The surface that this antibody Fv covered on 60S ribosomal protein L30 combined a short strand, helices rich in lysine and arginine, and a loop bearing a histidine among charged side chains. All structures and binding effects described here were predicted by computation, and none was measured in the laboratory.

Target sequence: MRGKSNKGDNVTSSLLLAMRTGKYIVGFKRAIKSVIMKKAKCLVISSNFPSTKRKLLEYYSVLAGGLPIIFHSANNEELGSITERGHRLGCISIIDQGEAELIPAKGE

Starting antibody: VH: EVQLVESGGGLVQPGGSLRLSCAASGFTIDEDFMNWVRQAPGKGLEWVSWINDDGDDIYYADSVKGRFTISRDNAKNSLSLQMNSLRDEDTAVYYCARYAEIDNSEVMDVWGQGTTVTVSS VL: DIQMTQSPSSVSASVGDRVTITCRASQGVRKSLAWYQQKPGKAPKFLIYAASRLASGVPSRFSGSGSGTDFTLTISSLQPEDFATYYCLQRFSRERTFGGGTKVEIK

Co-folded model of the target and the binder:
């Protein structure tokens, strides 16, 4: 996380607004596919997301021209609870942020 | 057409084991969260188990914890349910079902036709 | 886990009748509730998600409402193909739970 990082309430609030008013995909493989298909605008991952999967997402982000990845401070149990998904949630792909200002404006 | 087909049901004695399979066609399951749901004769639906897209997050109903194991083989496009220490109350039709995402909600949109498990002395 | 209590367990009705089915959760589930229809010998069919949104292809005579703990499925004018058993399902918790079902029968 770079730049205006570490205001967890702001990231969480923006994520929830994006999920409520926009479009998103959950699941690691669905997220990778959304990046490859050029649908993803931003990725959000939990604090305990496995490093090998993280490196794959970073690789595909670079191939996509520097797709932003937000590292949420919540672990996958907390993130699942906060987003009311009813399961552990390690990875979210934001397709359309709706009314949120979640997606970094300039590659950050 | 998108389709799920369960197999592996049959007659088994209490304490026995049985392995159910669910074969998908018309789509690849490797991106989908998958479920097993069962229905005892003349009874309602009971959710049994859930597995995420790459198999590293799994949930079970309390009634089957420790006895049933859900698994997936994405290369073979299949879902499995290993059932051990079977009891009379495990007698049911077992359905597999795909979770799809619709408008930020997960729903079981594709179901198989079911396979029957009978646990009887 | 979260218990789902459906009522009534059965209802006898005629074609054209308005049918109302209720589902009550033991804890709040917000709008994380779906409705399924099942005809004898068939797999369940998805009808309603997010408490009130109709699945594609579901007739508009079906409607859902509610949030939190109390939910309602309404069939505004019962048709012959609507005689079936209806189940609510909560997906708020990891352990998904169905209601006990409501059988809609011809009078």
């Amino acid at each position: 996380m770079r730049g205006k990082s570490n205001k967890g309430d702001n990231v969480t609030s923006s994520l929830l607004l994006a999920m409520r008013t926009g479009k998103y995909i959950v699941g690691f493989k669905r997220a990778i596919k959304s990046v490859i298909m050029k649908k993803a605008k931003c990725l959000v991952i939990s604090s305990n997301f496995p490093s090998t999967k993280r490196k794959l997402l970073e690789y595909y982000s670079v191939l996509a021209g520097g797709l932003p990845i937000i590292f949420h401070s919540a672990n996958n149990e907390e993130l699942g609870s906060i987003t009311e998904r009813g399961h552990r949630l390690g990875c979210i792909s934001i397709i359309d942020q709706g009314e949120a200002e979640l997606i970094p404006a300039k590659g950050e | 057409e998108v389709q799920l087909v369960e197999s592996g049901g049959g007659l088994v004695q209490p304490g026995g084991s049985l392995r159910l399979s669910c074969a998908a066609s018309g789509f690849t399951i490797d991106e989908d969260f998958m479920n097993w749901v069962r229905q005892a004769p003349g009874k309602g639906l009971e959710w049994v188990s859930w597995i995420n897209d790459d198999g590293d997050d799994i949930y079970y109903a309390d009634s089957v914890k420790g006895r049933f194991t859900i698994s997936r083989d994405n290369a073979k496009n299949s879902l499995s349910l290993q059932m051990n220490s079977l009891r009379d109350e495990d007698t049911a039709v077992y359905y597999c079902a795909r979770y799809a995402e619709i408008d930020n909600s997960e729903v079981m949109d594709v179901w198989g036709q079911g396979t029957t498990v009978t646990v009887s002395s | 886990d979260i218990q789902m209590t459906q009522s009534p367990s059965s209802v006898s009705a005629s074609v054209g009748d308005r049918v109302t089915i209720t589902c009550r959760a033991s804890q709040g589930v917000r709008k994380s509730l779906a409705w399924y229809q099942q005809k004898p010998g068939k797999a369940p069919k998805f009808l309603i998600y997010a408490a009130s949104r109709l699945a594609s292809g579901v007739p508009s005579r079906f409607s859902g409402s509610g949030s939190g703990t109390d939910f309602t499925l309404t069939i505004s004018s019962l048709q012959p193909e609507d005689f079936a058993t209806y189940y609510c399902l909560q997906r708020f918790s990891r352990e998904r739970t169905f209601g006990g079902g409501t059988k809609v029968e011809i009078k």

Numbering is sequential along each chain; antibody residues are marked heavy or light, and unmarked residues belong to the target. Initially, acidic heavy-chain side chains paired with R30, K33, K53, R85 and R88, while heavy F33, heavy W50 and heavy Y59 gathered around H87. Each candidate was built on the baseline, the best design up to that point.

## Candidate 1: heavy N104Q

In the heavy N104Q mutant, predicted target binding was preserved. The longer amide hydrogen-bonded to the backbone of Y24 instead of M19, while keeping the packing on Y24 and the bond to R85. The trade was apparently even, and the baseline stood.

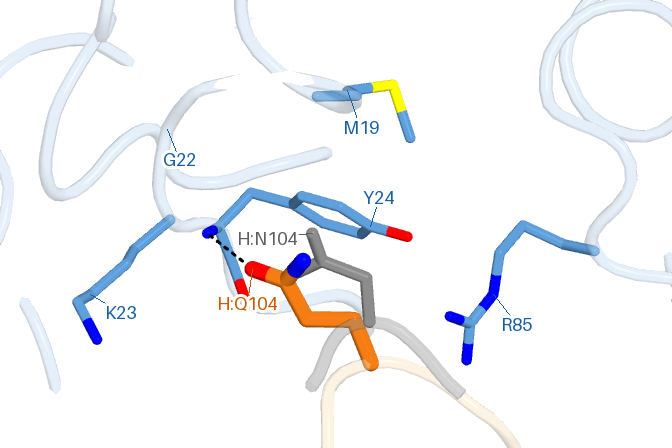
Heavy N104Q near M19, Y24 and R85, with the old side chain gray, the new one orange and target residues blue. These views use one predicted model apiece and draw its polar contacts as dashes; a bond that most other predictions lack is treated as absent in the text.

## Candidate 2: heavy E101F

With heavy E101F on the binder, predicted binding went up. The glutamate in CDR-H3 had formed a salt bridge with R85, whereas phenylalanine lay against Y24, I25, V26 and R30. Heavy N104 also gained hydrogen bonds to the G22 and Y24 backbone. Covering the largely nonpolar strand probably outweighed the lost ion pair, and the swap was carried forward.

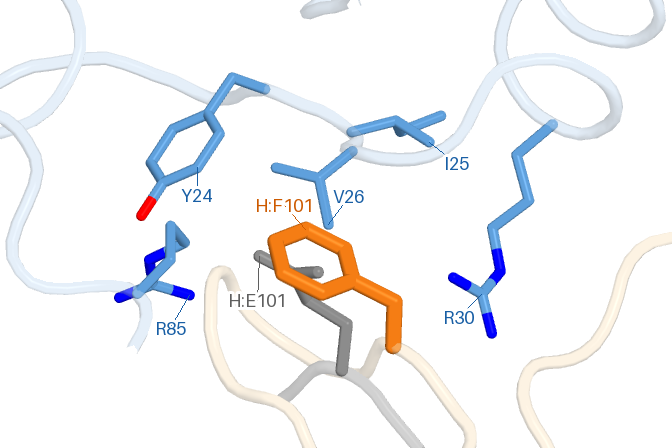
Heavy E101F with Y24, I25, V26, R30 and R85.

## Candidate 3: heavy A100G + light S32R + light R94Y

Against the target, these swaps made for a better predicted binder, and all were kept. Light R32 packed against E84 and hydrogen-bonded to the T83 and E84 backbone, where serine had only grazed E84. Light Y94 rested on G86 and H87, removing a positive charge from beside R88. Heavy position 100 scarcely reached R30 either way, so the light-chain swaps seemed the likelier contributors.

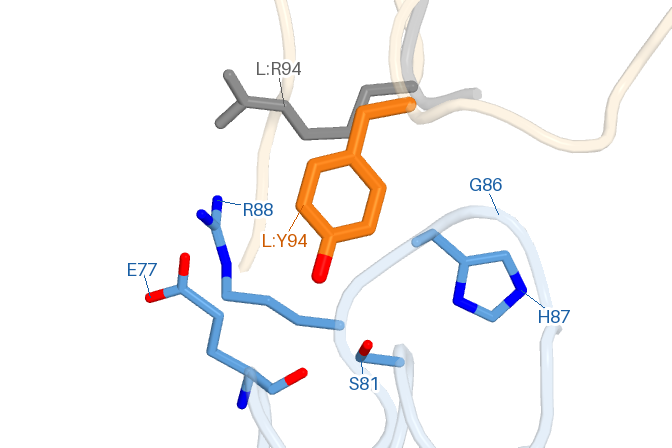
Light R94Y with E77, G86, H87 and R88.

## Candidate 4: heavy Y59I + light S93N + light R96S

Under these swaps, modelled binding was essentially unaffected, and none was adopted. Heavy I59 still touched H87 but lost the tyrosine's contacts with R88. Light S96 gave up a hydrogen bond to G86, and light N93 remained peripheral. A new backbone bond between light R91 and G86 may have compensated.

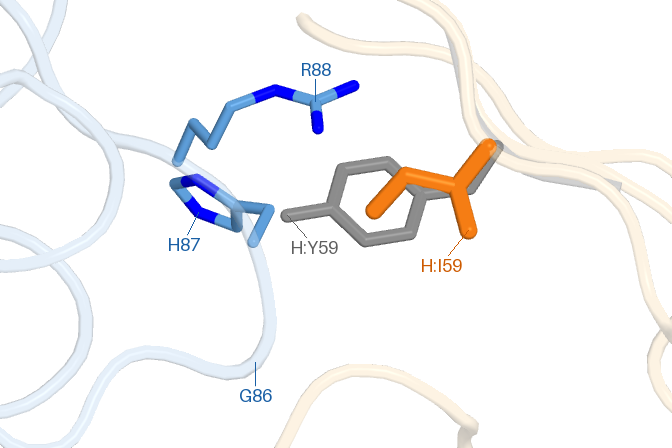
Heavy Y59I beside G86, H87 and R88.

## Candidate 5: heavy E106Y

The heavy E106Y mutant had greatly diminished predicted binding and was discarded. Glutamate had packed against V26 and H87 and hydrogen-bonded to the histidine. Tyrosine engaged only V26, and heavy Y59 also lost hold of H87 and R88. The bulky ring probably disrupted the fit around this loop.

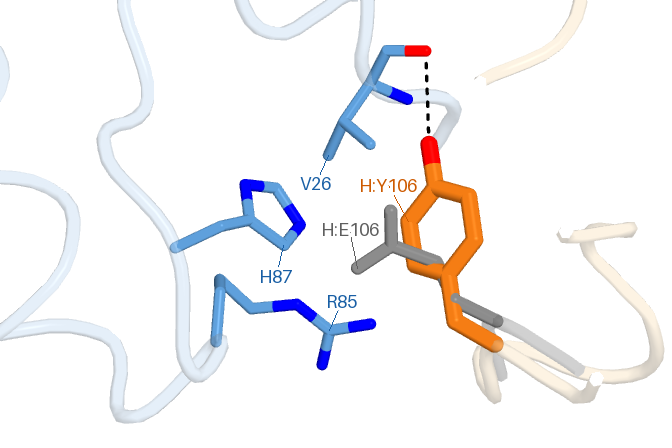
Heavy E106Y among V26, R85 and H87.

## Candidate 6: heavy N52L + heavy D57S + light Y94F

With these swaps, computed binding fell far below the baseline. Heavy L52 gained packing on H87 and R88, and light F94 added E77, but heavy S57 could not keep the salt bridge to R88. Heavy D53 also let go of K29. Extra packing seemed a poor substitute for these polar contacts, although no swap was tested alone.

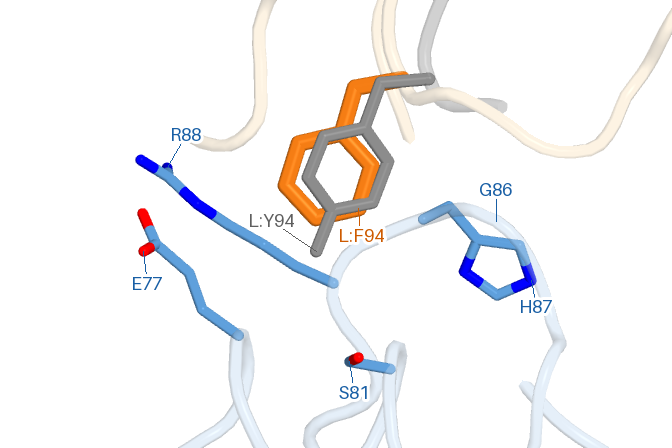
Light Y94F with E77, G86, H87 and R88.

## Candidate 7: light R32N

Light R32N made for an essentially unchanged binder in the prediction, so arginine stayed. Asparagine replaced the arginine's packing and backbone contacts with a hydrogen bond to E84 and removed a like charge near R85. Either polar side chain appeared adequate here.

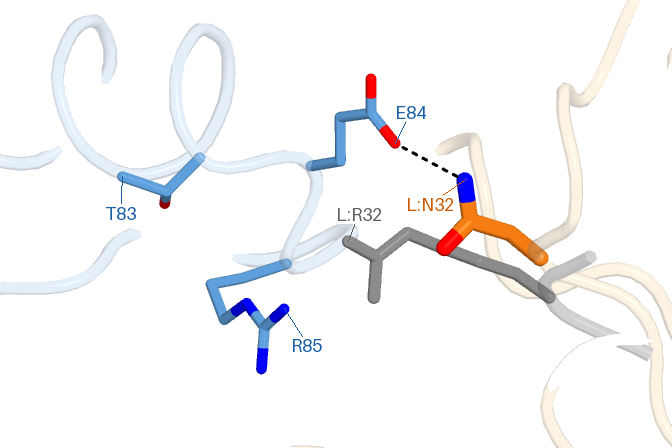
Light R32N beside T83, E84 and R85.

## Candidate 8: heavy D32T + heavy Y59L + light R96I

Under this combination, predicted binding stayed about level, and the baseline held. Heavy T32 lost the salt bridge to R30, heavy L59 kept only H87, and light I96 released G86. New bonds from heavy E31 to R30 and from light R32 to E84 may have offset the losses.

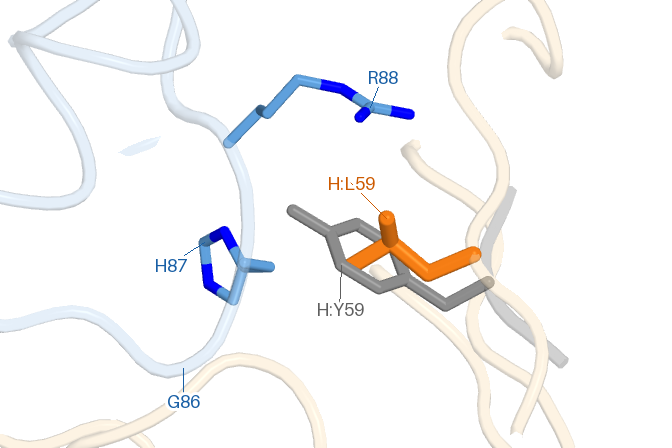
Heavy Y59L beside G86, H87 and R88.

## Candidate 9: heavy G100A

The heavy G100A mutant preserved modelled binding, and glycine was retained. Both residues merely brushed R30. This reversal supported the inference that the third candidate owed its gain to the light chain.

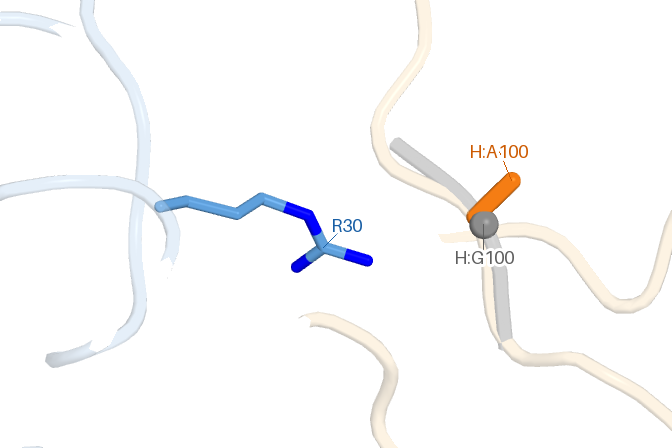
Heavy G100A near R30.

## Candidate 10: heavy D54L

With heavy D54L on the binder, predicted binding went down. Leucine packed against F28 and K53, but the salt bridges to K53 from both heavy D54 and heavy D56 disappeared. The lysine seemed better served by opposite charge than by nonpolar cover, and aspartate stayed.

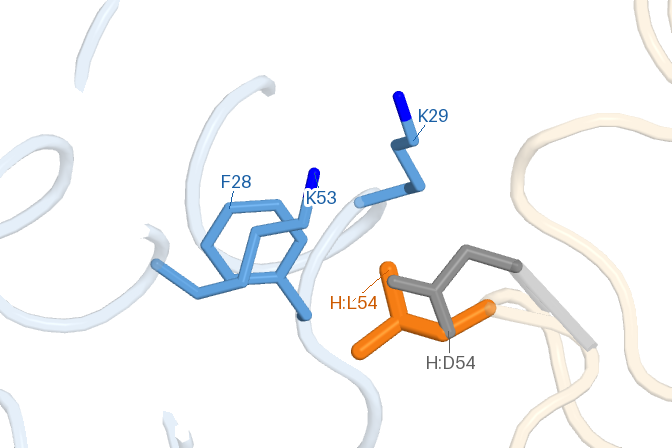
Heavy D54L with F28, K29 and K53.

## Candidate 11: heavy Y59E + heavy F101E + light R91E

These swaps made for a far worse predicted binder and were dropped. Heavy E59 formed a salt bridge with R88, and light E91 removed a like charge near R85. However, heavy E59 no longer packed on H87, and heavy E101 left the strand, touching only R30. Added negative charge apparently could not replace aromatic packing, even on this basic surface.

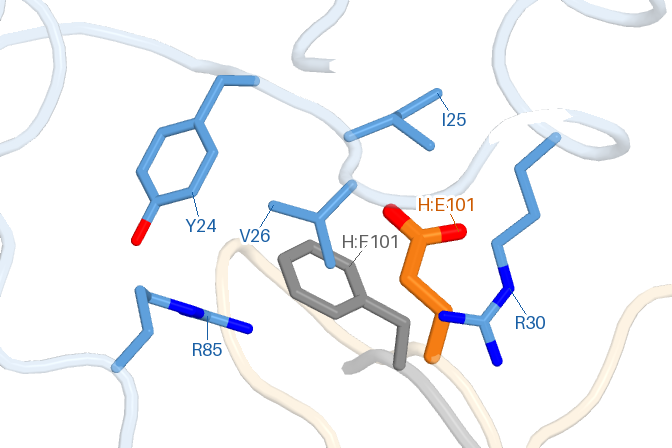
Heavy F101E with Y24, I25, V26 and R30.

## Candidate 12: heavy F101D + light Y94R

Under this pair, computed binding was much worse, and neither swap was kept. Heavy D101 exchanged the strand contacts for a salt bridge with R30. Light R94 left G86 and H87 and put its positive charge against R88. Lost packing and repulsion could both have contributed.

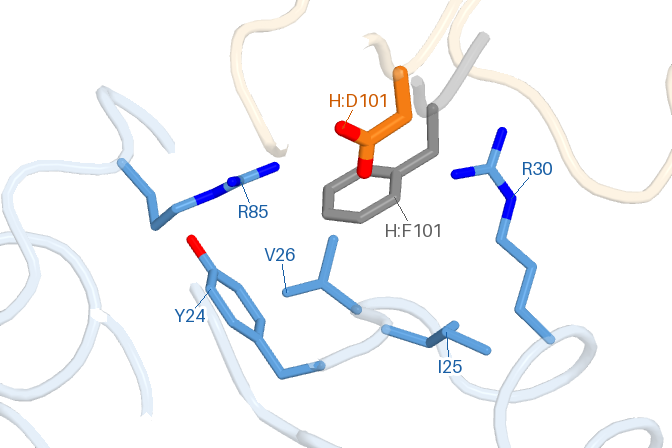
Heavy F101D with Y24, I25, V26 and R30.

## Candidate 13: heavy D57L + heavy F101L + light Y94M

This mutant's predicted binding was sharply diminished, and it was rejected. The swaps removed an acidic partner of R88 and the rings covering the strand and H87. The antibody could not be placed reliably on the target, so no new contacts were available to explain the result.

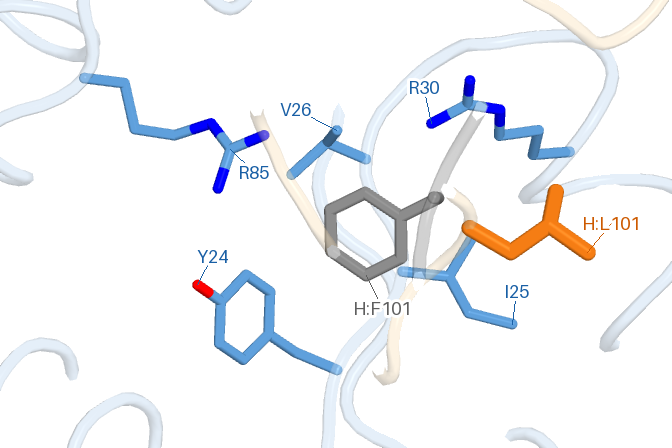
Heavy F101L, drawn with Y24, I25, V26 and R30.

## Candidate 14: heavy D32Y + heavy D57T

With these swaps, predicted binding dropped far below the baseline. Heavy Y32 lost the salt bridge to R30 and found no stable contact, while heavy T57 lost the bridge to R88. The eighth candidate had tolerated losing the first bridge, which cast suspicion on heavy T57, though the tyrosine's bulk might also have mattered.

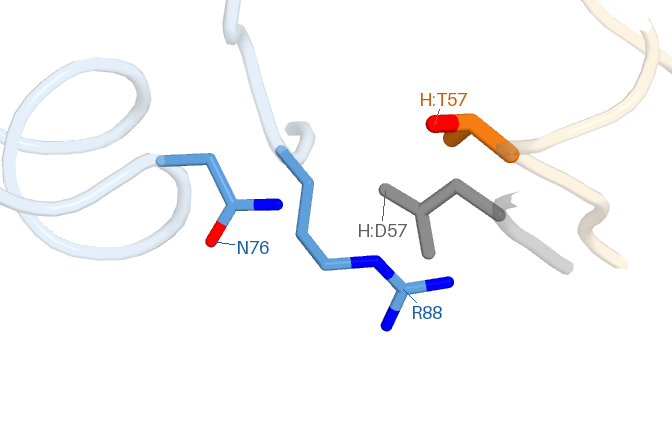
Heavy D57T near N76 and R88.

## Candidate 15: heavy D57E + heavy F101Y

Against the target, this pair made for a worse modelled binder and was set aside. Heavy E57 kept the R88 salt bridge, while heavy Y101 gained a bond to the Y24 backbone but lost V26. Elsewhere, heavy D32 parted from R30, heavy F33 from H87 and heavy I58 from R88. Even slightly longer side chains may have shifted the fit.

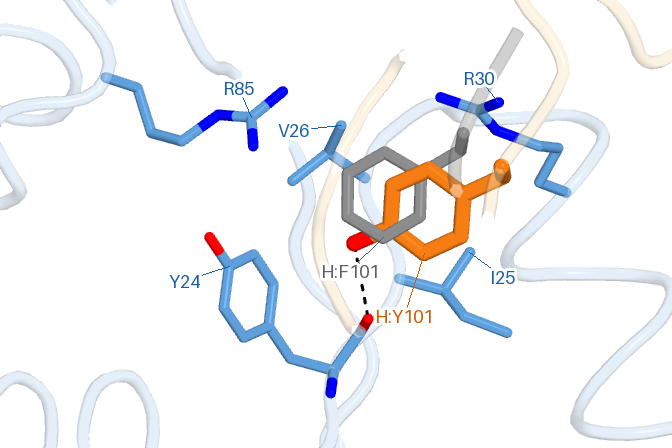
Heavy F101Y with Y24, I25, V26 and R30.

## Candidate 16: heavy E31I + light R96K

Under these swaps, predicted binding was better, and both were kept. Heavy I31 packed against K29 and R30, as glutamate had, without the salt bridge to K33. Light K96 lost the arginine's hydrogen bond to G86. These contacts did not explain the gain, and neither swap could be credited alone.

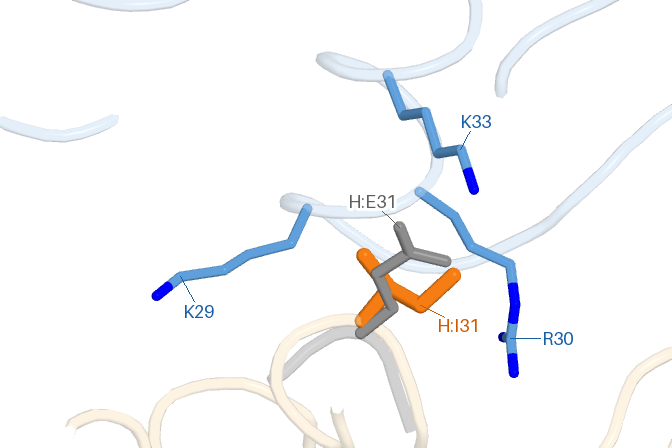
Heavy E31I with K29, R30 and K33.

## What the target wanted

The best design overall was candidate 16: VH: EVQLVESGGGLVQPGGSLRLSCAASGFTIDIDFMNWVRQAPGKGLEWVSWINDDGDDIYYADSVKGRFTISRDNAKNSLSLQMNSLRDEDTAVYYCARYGFIDNSEVMDVWGQGTTVTVSS VL: DIQMTQSPSSVSASVGDRVTITCRASQGVRKRLAWYQQKPGKAPKFLIYAASRLASGVPSRFSGSGSGTDFTLTISSLQPEDFATYYCLQRFSYEKTFGGGTKVEIK

It carried heavy E31I + A100G + E101F and light S32R + R94Y + R96K. Its predicted binding was far better than the starting antibody's, and its interface was modelled with confidence.

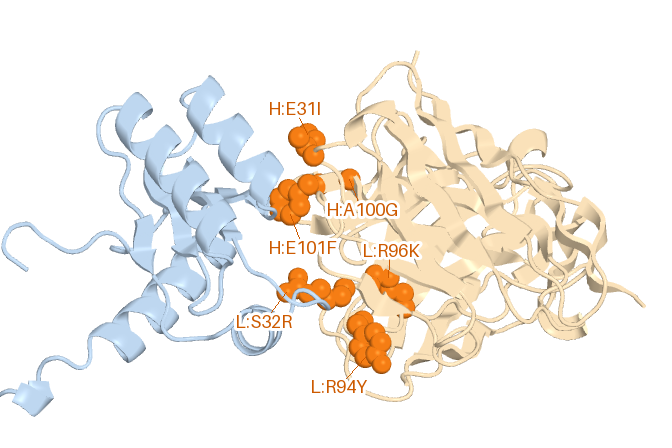
The final complex, with the target pale blue, the binder pale orange and side chains that differ from the start as orange spheres.

The predictions favored phenylalanine at heavy 101 over the strand from Y24 to V26, aspartates at heavy 54 and 56 facing K53, and glutamate at heavy 106 against H87, which the rings of heavy F33 and heavy W50 also contacted. Evidence from combined swaps alone supported aspartate at heavy 57 for R88 and tyrosine at light 94 beside G86.

There was more latitude elsewhere: either amide at heavy 104, arginine or asparagine at light 32 and, in combinations, aliphatic residues at heavy 31 and 59 and varied side chains at light 96. The predictions argued against acids at heavy 101, a bulky ring at heavy 106, positive charge beside R88, and trading the CDR-H2 salt bridges for nonpolar contact.